Mutating a nanobody against a Synechococcales DUF411 domain-containing protein

Target, the DUF411 domain-containing protein: MTAYRTASCGCCKGWLDHLRANGFSVKDHVVADLEAVKSSLNVPGDLASCHTAKVAGFVIEGHVPAEAIDQLLRQRPAVVGIAVPGMPLGSPGMESSLRSESYTVYSFGRDGSRRTFLQIEA

Starting nanobody, numbered sequentially along the chain: QVQLVETGGGLVQAGGSLRLSCAASGNIDSILIMGWFRQAPGKQRELVAAISLLGSTEYADSVKGRFTISRDNTKGSVYLQMNSLKPEDTAVYYCAAIDEDSEYGEFSYWGRGTQVTVSS

Predicted structure:
């Protein structure tokens, strides 16, 4: 898996550690123009987050849990990728001892349309 | 690059068992999904079983309850325990893998196959 981030993204490292703990081999690429990477990979603006990754032809946007990536690779739907918009508290790399938020992993197509892929409860 | 080598095929009586093994070599850390396909003479190659990094499994309906897939991620090995074998299970069995560079999650690495023959 190849991950793209800016040098200033601290929470991205926590996400990478989560993936490695779940058996993924991840190459960490710090880039100057992350927006250019997102554009080239067809990431919709309303789903964009602090980092972007690519695995087996799929785009992984934001703090996506390893279980969602595993489901994506097992099911292999006709999508561009999956995304967690923003940085939901309690998502991988955003852990808090005080509270966690429920959040949605969306799938998205080439037209930018989104659908619920997996719902994560607090 | 990943290379896959199957072992454990052979001739077995109906109702018998076989265990197939597949050893991966090369860049095994890049492997995401491992699986078994089979192809009988005159038929299309079909998925038999697949297993993810997290251990999630998928089986063809025709083998559910009889076959079990397992993997050892540290060795890059995948196994297929085949029980209650039937003559219709006769086929060449192929080990296959999806790695991080595969397009749309297609199985892009294939072994040479191992023959399984189930006699009545």
């Amino acid at each position: 898996m190849t991950a793209y981030r800016t040098a200033s993204c601290g929470c991205c490292k926590g996400w990478l550690d989560h993936l490695r703990a779940n058996g993924f081999s991840v190459k960490d690429h710090v880039v100057a123009d992350l927006e250019a990477v997102k554009s080239s990979l067809n990431v919709p603006g309303d789903l964009a987050s602090c980092h972007t990754a690519k695995v087996a032809g799929f785009v992984i946007e934001g703090h996506v849990p390893a279980e969602a990536i595993d489901q994506l690779l097992r099911q292999r739907p006709a999508v561009v990728g999956i995304a967690v918009p923003g940085m939901p508290l309690g998502s991988p790399g955003m852990e808090s001892s005080l509270r966690s938020e429920s959040y949605t992993v969306y799938s998205f197509g080439r037209d930018g349309s989104r659908r619920t892929f997996l719902q994560i409860e607090a | 690059q990943v290379q896959l080598v199957e072992t454990g095929g052979g001739l077995v009586q109906a109702g018998g068992s076989l265990r197939l093994s597949c050893a991966a070599s090369g860049n095994i850390d890049s492997i995401l999904i491992m699986g078994w396909f089979r192809q009988a003479p005159g038929k299309q190659r079909e998925l038999v079983a697949a297993i993810s990094l997290l251990g999630s499994t998928e089986y063809a309906d025709s083998v559910k309850g009889r076959f079990t897939i397992s993997r050892d991620n540290t060795k890059g090995s995948v196994y297929l325990q085949m029980n209650s074998l039937k003559p219709e299970d006769t086929a060449v069995y192929y080990c296959a893998a999806i790695d991080e560079d595969s397009e749309y999650g297609e199985f892009s690495y294939w072994g040479r196959g191992t023959q399984v023959t189930v006699s009545s």

All structures and binding effects here came from computer prediction, not from lab experiments.

Round 1. The model said E100I, in CDR3, weakened the interface. Glutamate had formed a salt bridge with target K27 and a hydrogen bond to the backbone of target M1. Isoleucine kept the main-chain bond to target A56, but its side chain could only rest against M1, apparently a poor trade for polar contacts. The starting sequence stayed as the working design.

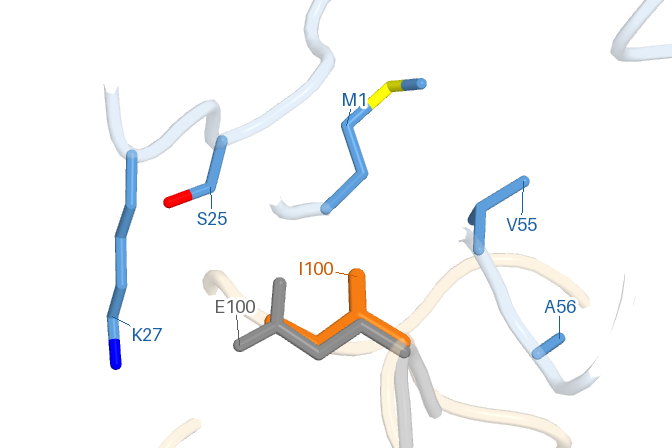
E100I near target M1, K27 and A56, with the old side chain gray, the new one orange and target residues blue. In every panel, a dashed line is a polar contact in that particular model; only those that persist from model to model count as bonds in the text.

Round 2. In silico, the G105L variant's affinity declined sharply. This CDR3 glycine had been bonded backbone to backbone with target A56, and with leucine there the model found no reliable placement for the nanobody. Such a close approach may leave little room for a side chain.

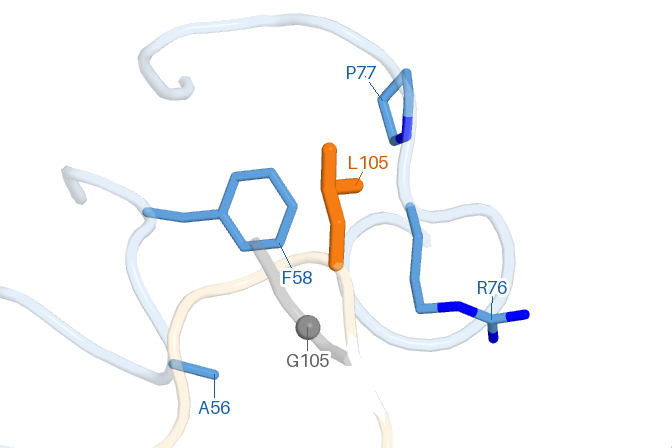
G105L laid onto the earlier design's pose, near target A56, F58 and R76.

Round 3. Checked computationally, S52H in CDR2 looked like a major downgrade. Serine had hydrogen-bonded to D70 on a target helix, whereas histidine gave no trustworthy complex. The ring was probably a poor fit where a small hydroxyl had reached the carboxylate.

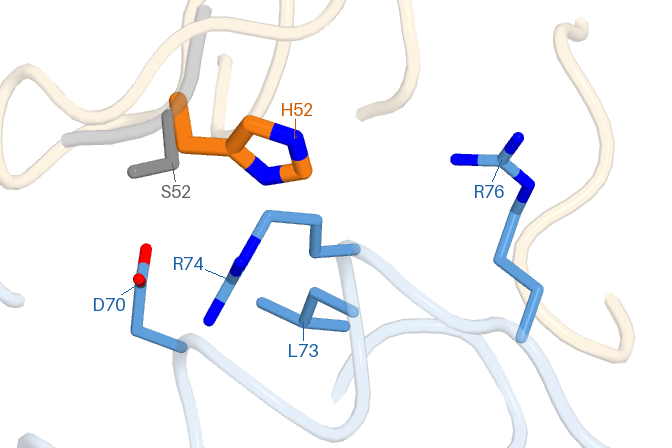
S52H near target D70, L73 and R74.

Round 4. The model said E100D strengthened the interface. Aspartate gave up the salt bridge to target K27 but kept the hydrogen bonds to the target backbone at M1 and A56. So the salt bridge was dispensable, and a shorter, less flexible acid may have held the M1 bond more easily. E100D joined the working design.

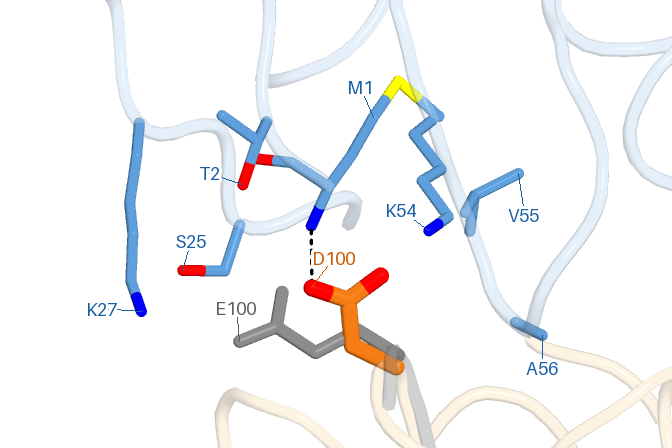
E100D near target M1, K27 and A56.

Round 5. For G105M, predicted affinity fell far below the working design's. Glycine's backbone had been bonding to target A56 and R76, and methionine left the binding mode unresolved. A flexible, unbranched side chain fared as poorly as leucine had, again suggesting a lack of space.

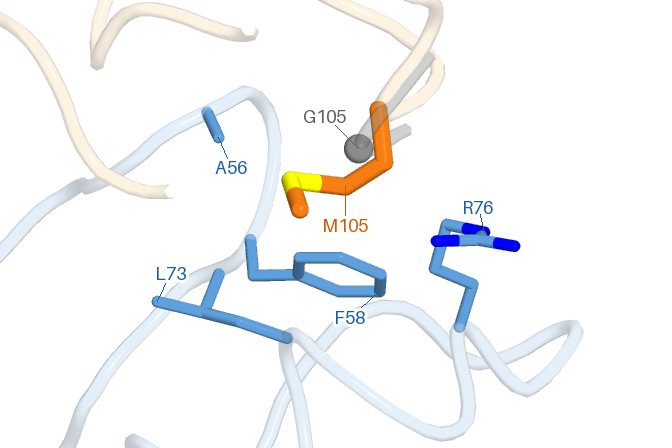
G105M near target A56, F58 and R76.

Round 6. Checked in silico, I98R in CDR3 looked like a severe downgrade. Isoleucine had only grazed target R76, yet arginine produced no convincing complex. A long, positive side chain beside another arginine could have caused repulsion or crowding.

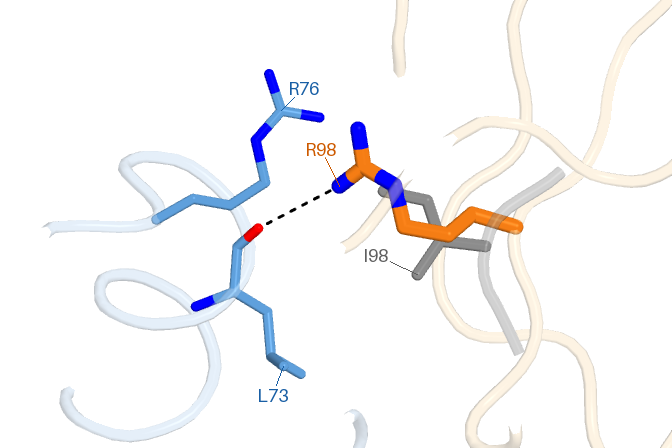
I98R near target L73 and R76.

Round 7. The model said L32F, in CDR1, weakened the interface. Both residues sat on the hydrophobic patch of target F24, V55 and L73, and binder L54 even gained a backbone hydrogen bond to target D70. The contacts did not explain the decline, though leucine's shape may simply have fit better.

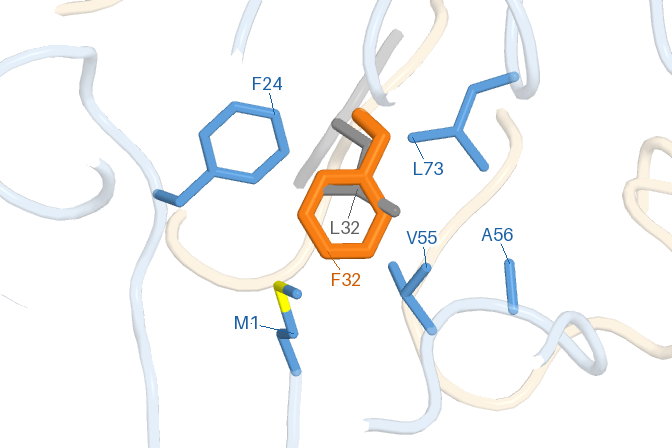
L32F near target F24, V55 and L73.

Round 8. In silico, the affinity of the CDR2 variant S56H improved greatly. Serine had hydrogen-bonded to target D70, while histidine bonded to target E67 and lay against E67 and R74. Binder S52 now touched R74 too, and binder L54 swapped contact with target A66 for E67 and gained a backbone bond to D70. The polar ring seemed to seat CDR2 more fully on this charged helix. S56H was carried forward.

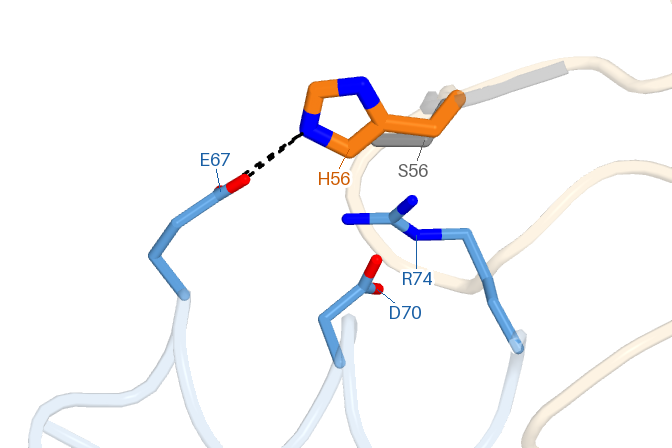
S56H near target E67, D70 and R74.

Round 9. Checked computationally, Y104F in CDR3 looked like a wash. Both residues bonded to target A56 through the main chain, so the tyrosine hydroxyl apparently added little. The working design kept its tyrosine.

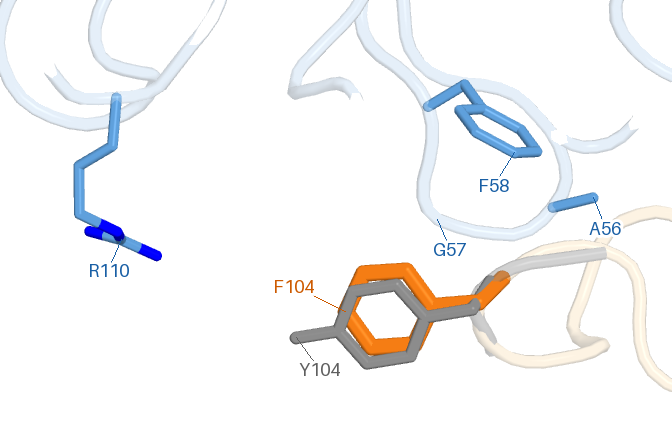
Y104F near target A56, G57 and F58.

Round 10. The model said S52N greatly weakened the interface. Serine had bonded to target D70 and nestled against R74, but asparagine could not be placed on the target with any certainty. Since an amide can also donate hydrogen bonds, size or geometry was the likelier problem.

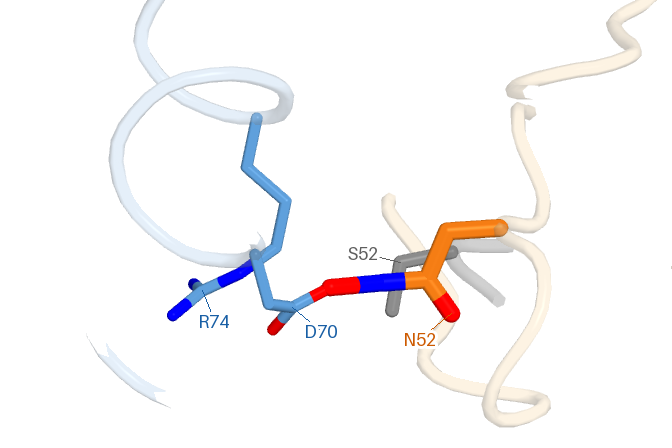
S52N near target D70 and R74.

Round 11. With L53Y in CDR2 and E103K in CDR3, computed affinity dropped steeply. Tyrosine kept leucine's contact with target G23 but lost target F24, while position 103 only brushed target A56 and G57 before and after. Binder H56 moved its hydrogen bond from target E67 to D70, and binder L54 reached target N22 but lost its E67 contact and D70 bond. A disturbed CDR2 was a plausible cause, but the charge reversal could also have mattered.

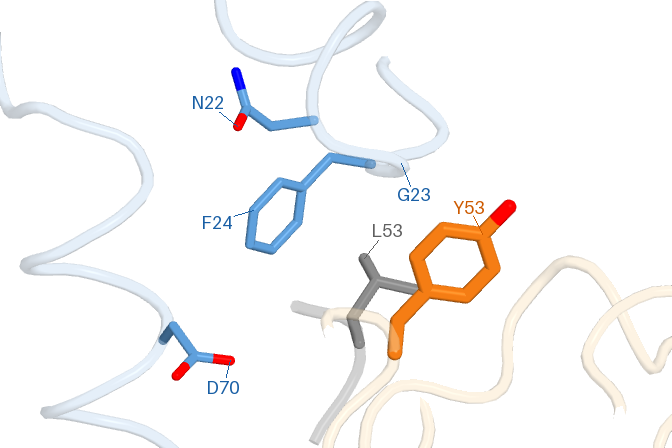
L53Y near target N22, G23, F24 and D70.

Round 12. Checked in silico again, now alongside H56, S52H looked like a major downgrade. Histidine touched target R74 but lacked serine's hydrogen bond to target D70. Binder L54 also lost its bond to D70, and binder H56 came away from target E67. This suggested that extra bulk at 52 unseated its neighbors.

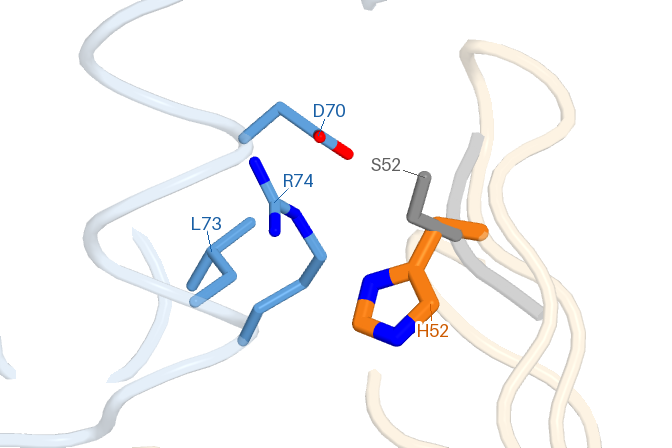
S52H near target D70, L73 and R74.

Round 13. The model said D100S with G105D greatly weakened the interface. Serine kept aspartate's contacts with target M1 and A56. D105 retained the backbone bond to target R76 and leaned on that residue, but binder positions 104 and 105 both lost their main-chain bonds to A56. That cast suspicion on G105D, although neither mutation was tested alone.

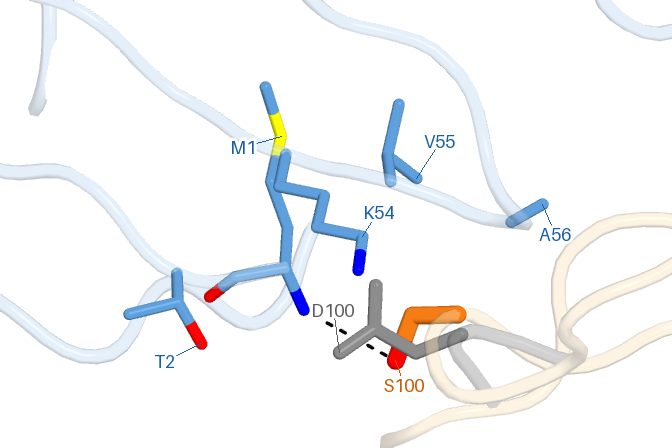
D100S near target M1, V55 and A56.

Round 14. For D100P with Y104N, predicted affinity declined sharply. Both positions kept their main-chain bonds to target A56, and binder L54 picked up target N22, but proline lost all contact with target M1. Losing the M1 hydrogen bond echoed E100I, though proline's rigidity or the asparagine could have contributed.

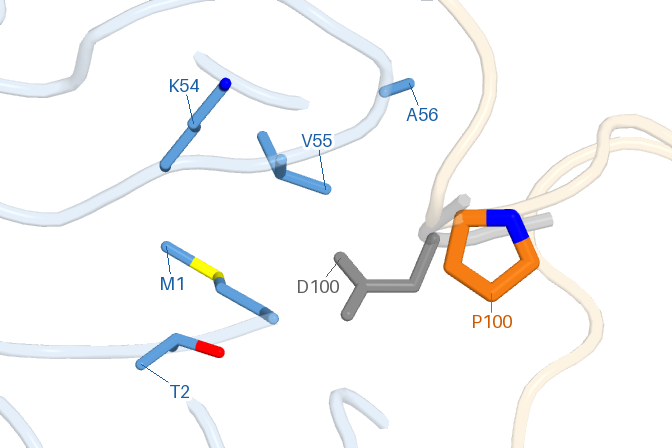
D100P near target M1, V55 and A56.

Round 15. Checked computationally, I98Q with Y104R looked like an upgrade. Where isoleucine had skimmed target A56 and R76, the neutral glutamine settled against target L73 and hydrogen-bonded to its backbone. Arginine preserved tyrosine's main-chain bond to A56. Binder L54 added target N22 and A66, while binder L53 left target G23. The glutamine bond was an appealing explanation, but the pair was never separated. Both entered the working design.

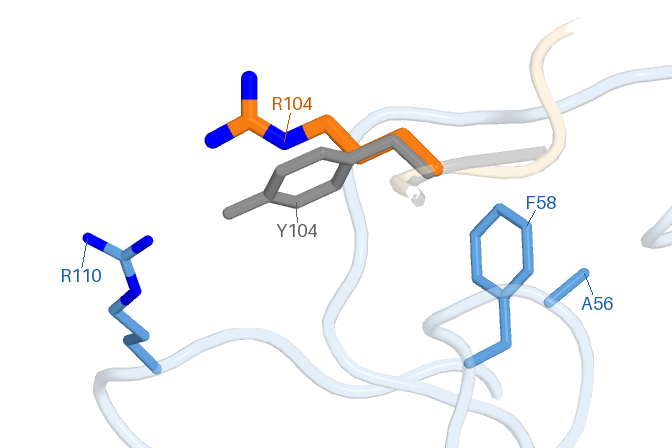
Y104R near target A56, F58 and R110.

Round 16. The model said R104V with G105S weakened the interface. Both positions lost their main-chain bonds to target A56, which valine now hardly reached, and serine lay against target F58 and R76. Binder Q98 also lost its hold on target L73. A new salt bridge from binder E103 to target K54 and renewed contact between binder L53 and target G23 apparently did not compensate. The working design stood.

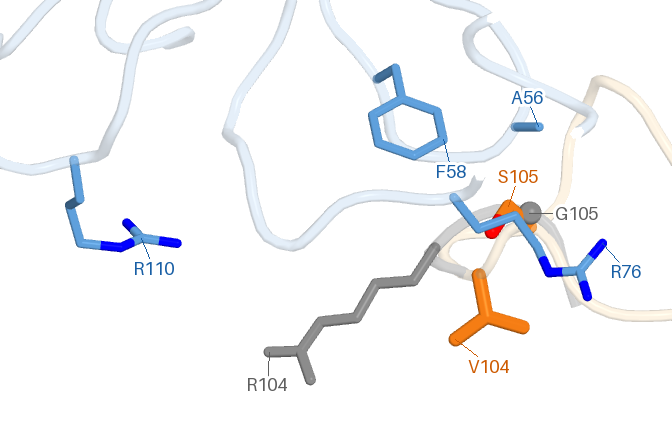
R104V and G105S near target A56, F58 and R76.

The best design came from round 15 and carried S56H, I98Q, E100D and Y104R. It was predicted to bind far better than the start, with a confidently modelled interface.

Final sequence: QVQLVETGGGLVQAGGSLRLSCAASGNIDSILIMGWFRQAPGKQRELVAAISLLGHTEYADSVKGRFTISRDNTKGSVYLQMNSLKPEDTAVYYCAAQDDDSERGEFSYWGRGTQVTVSS

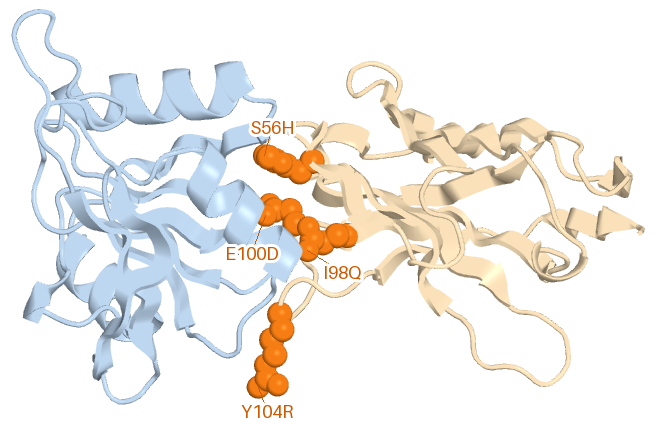
The whole final complex, with the target pale blue, the binder pale orange and the side chains that differ from the start as orange spheres.

On the target's hydrophobic patch of F24, V55 and L73, the predictions favored aliphatic side chains: binder L32, L53 and the never-mutated I33. Phenylalanine at 32 did worse, as did tyrosine at 53 when paired with E103K. Along the target helix bearing E67, D70 and R74, they favored a small serine at binder position 52, rather than histidine or asparagine, and a histidine at 56, with L54 packed between them.

At target A56 and G57, the predictions favored keeping the backbone bonds from binder positions 100, 102, 104 and 105. Glycine looked best at 105, since every variant replacing it did worse, while 104 accommodated tyrosine, phenylalanine or, alongside Q98, arginine. Position 100 did best with a short acid reaching the backbone of target M1, and 98 with a neutral amide reaching that of target L73. The clearest things to avoid were bulk at 52 or 105, arginine at 98 and a nonpolar side chain at 100.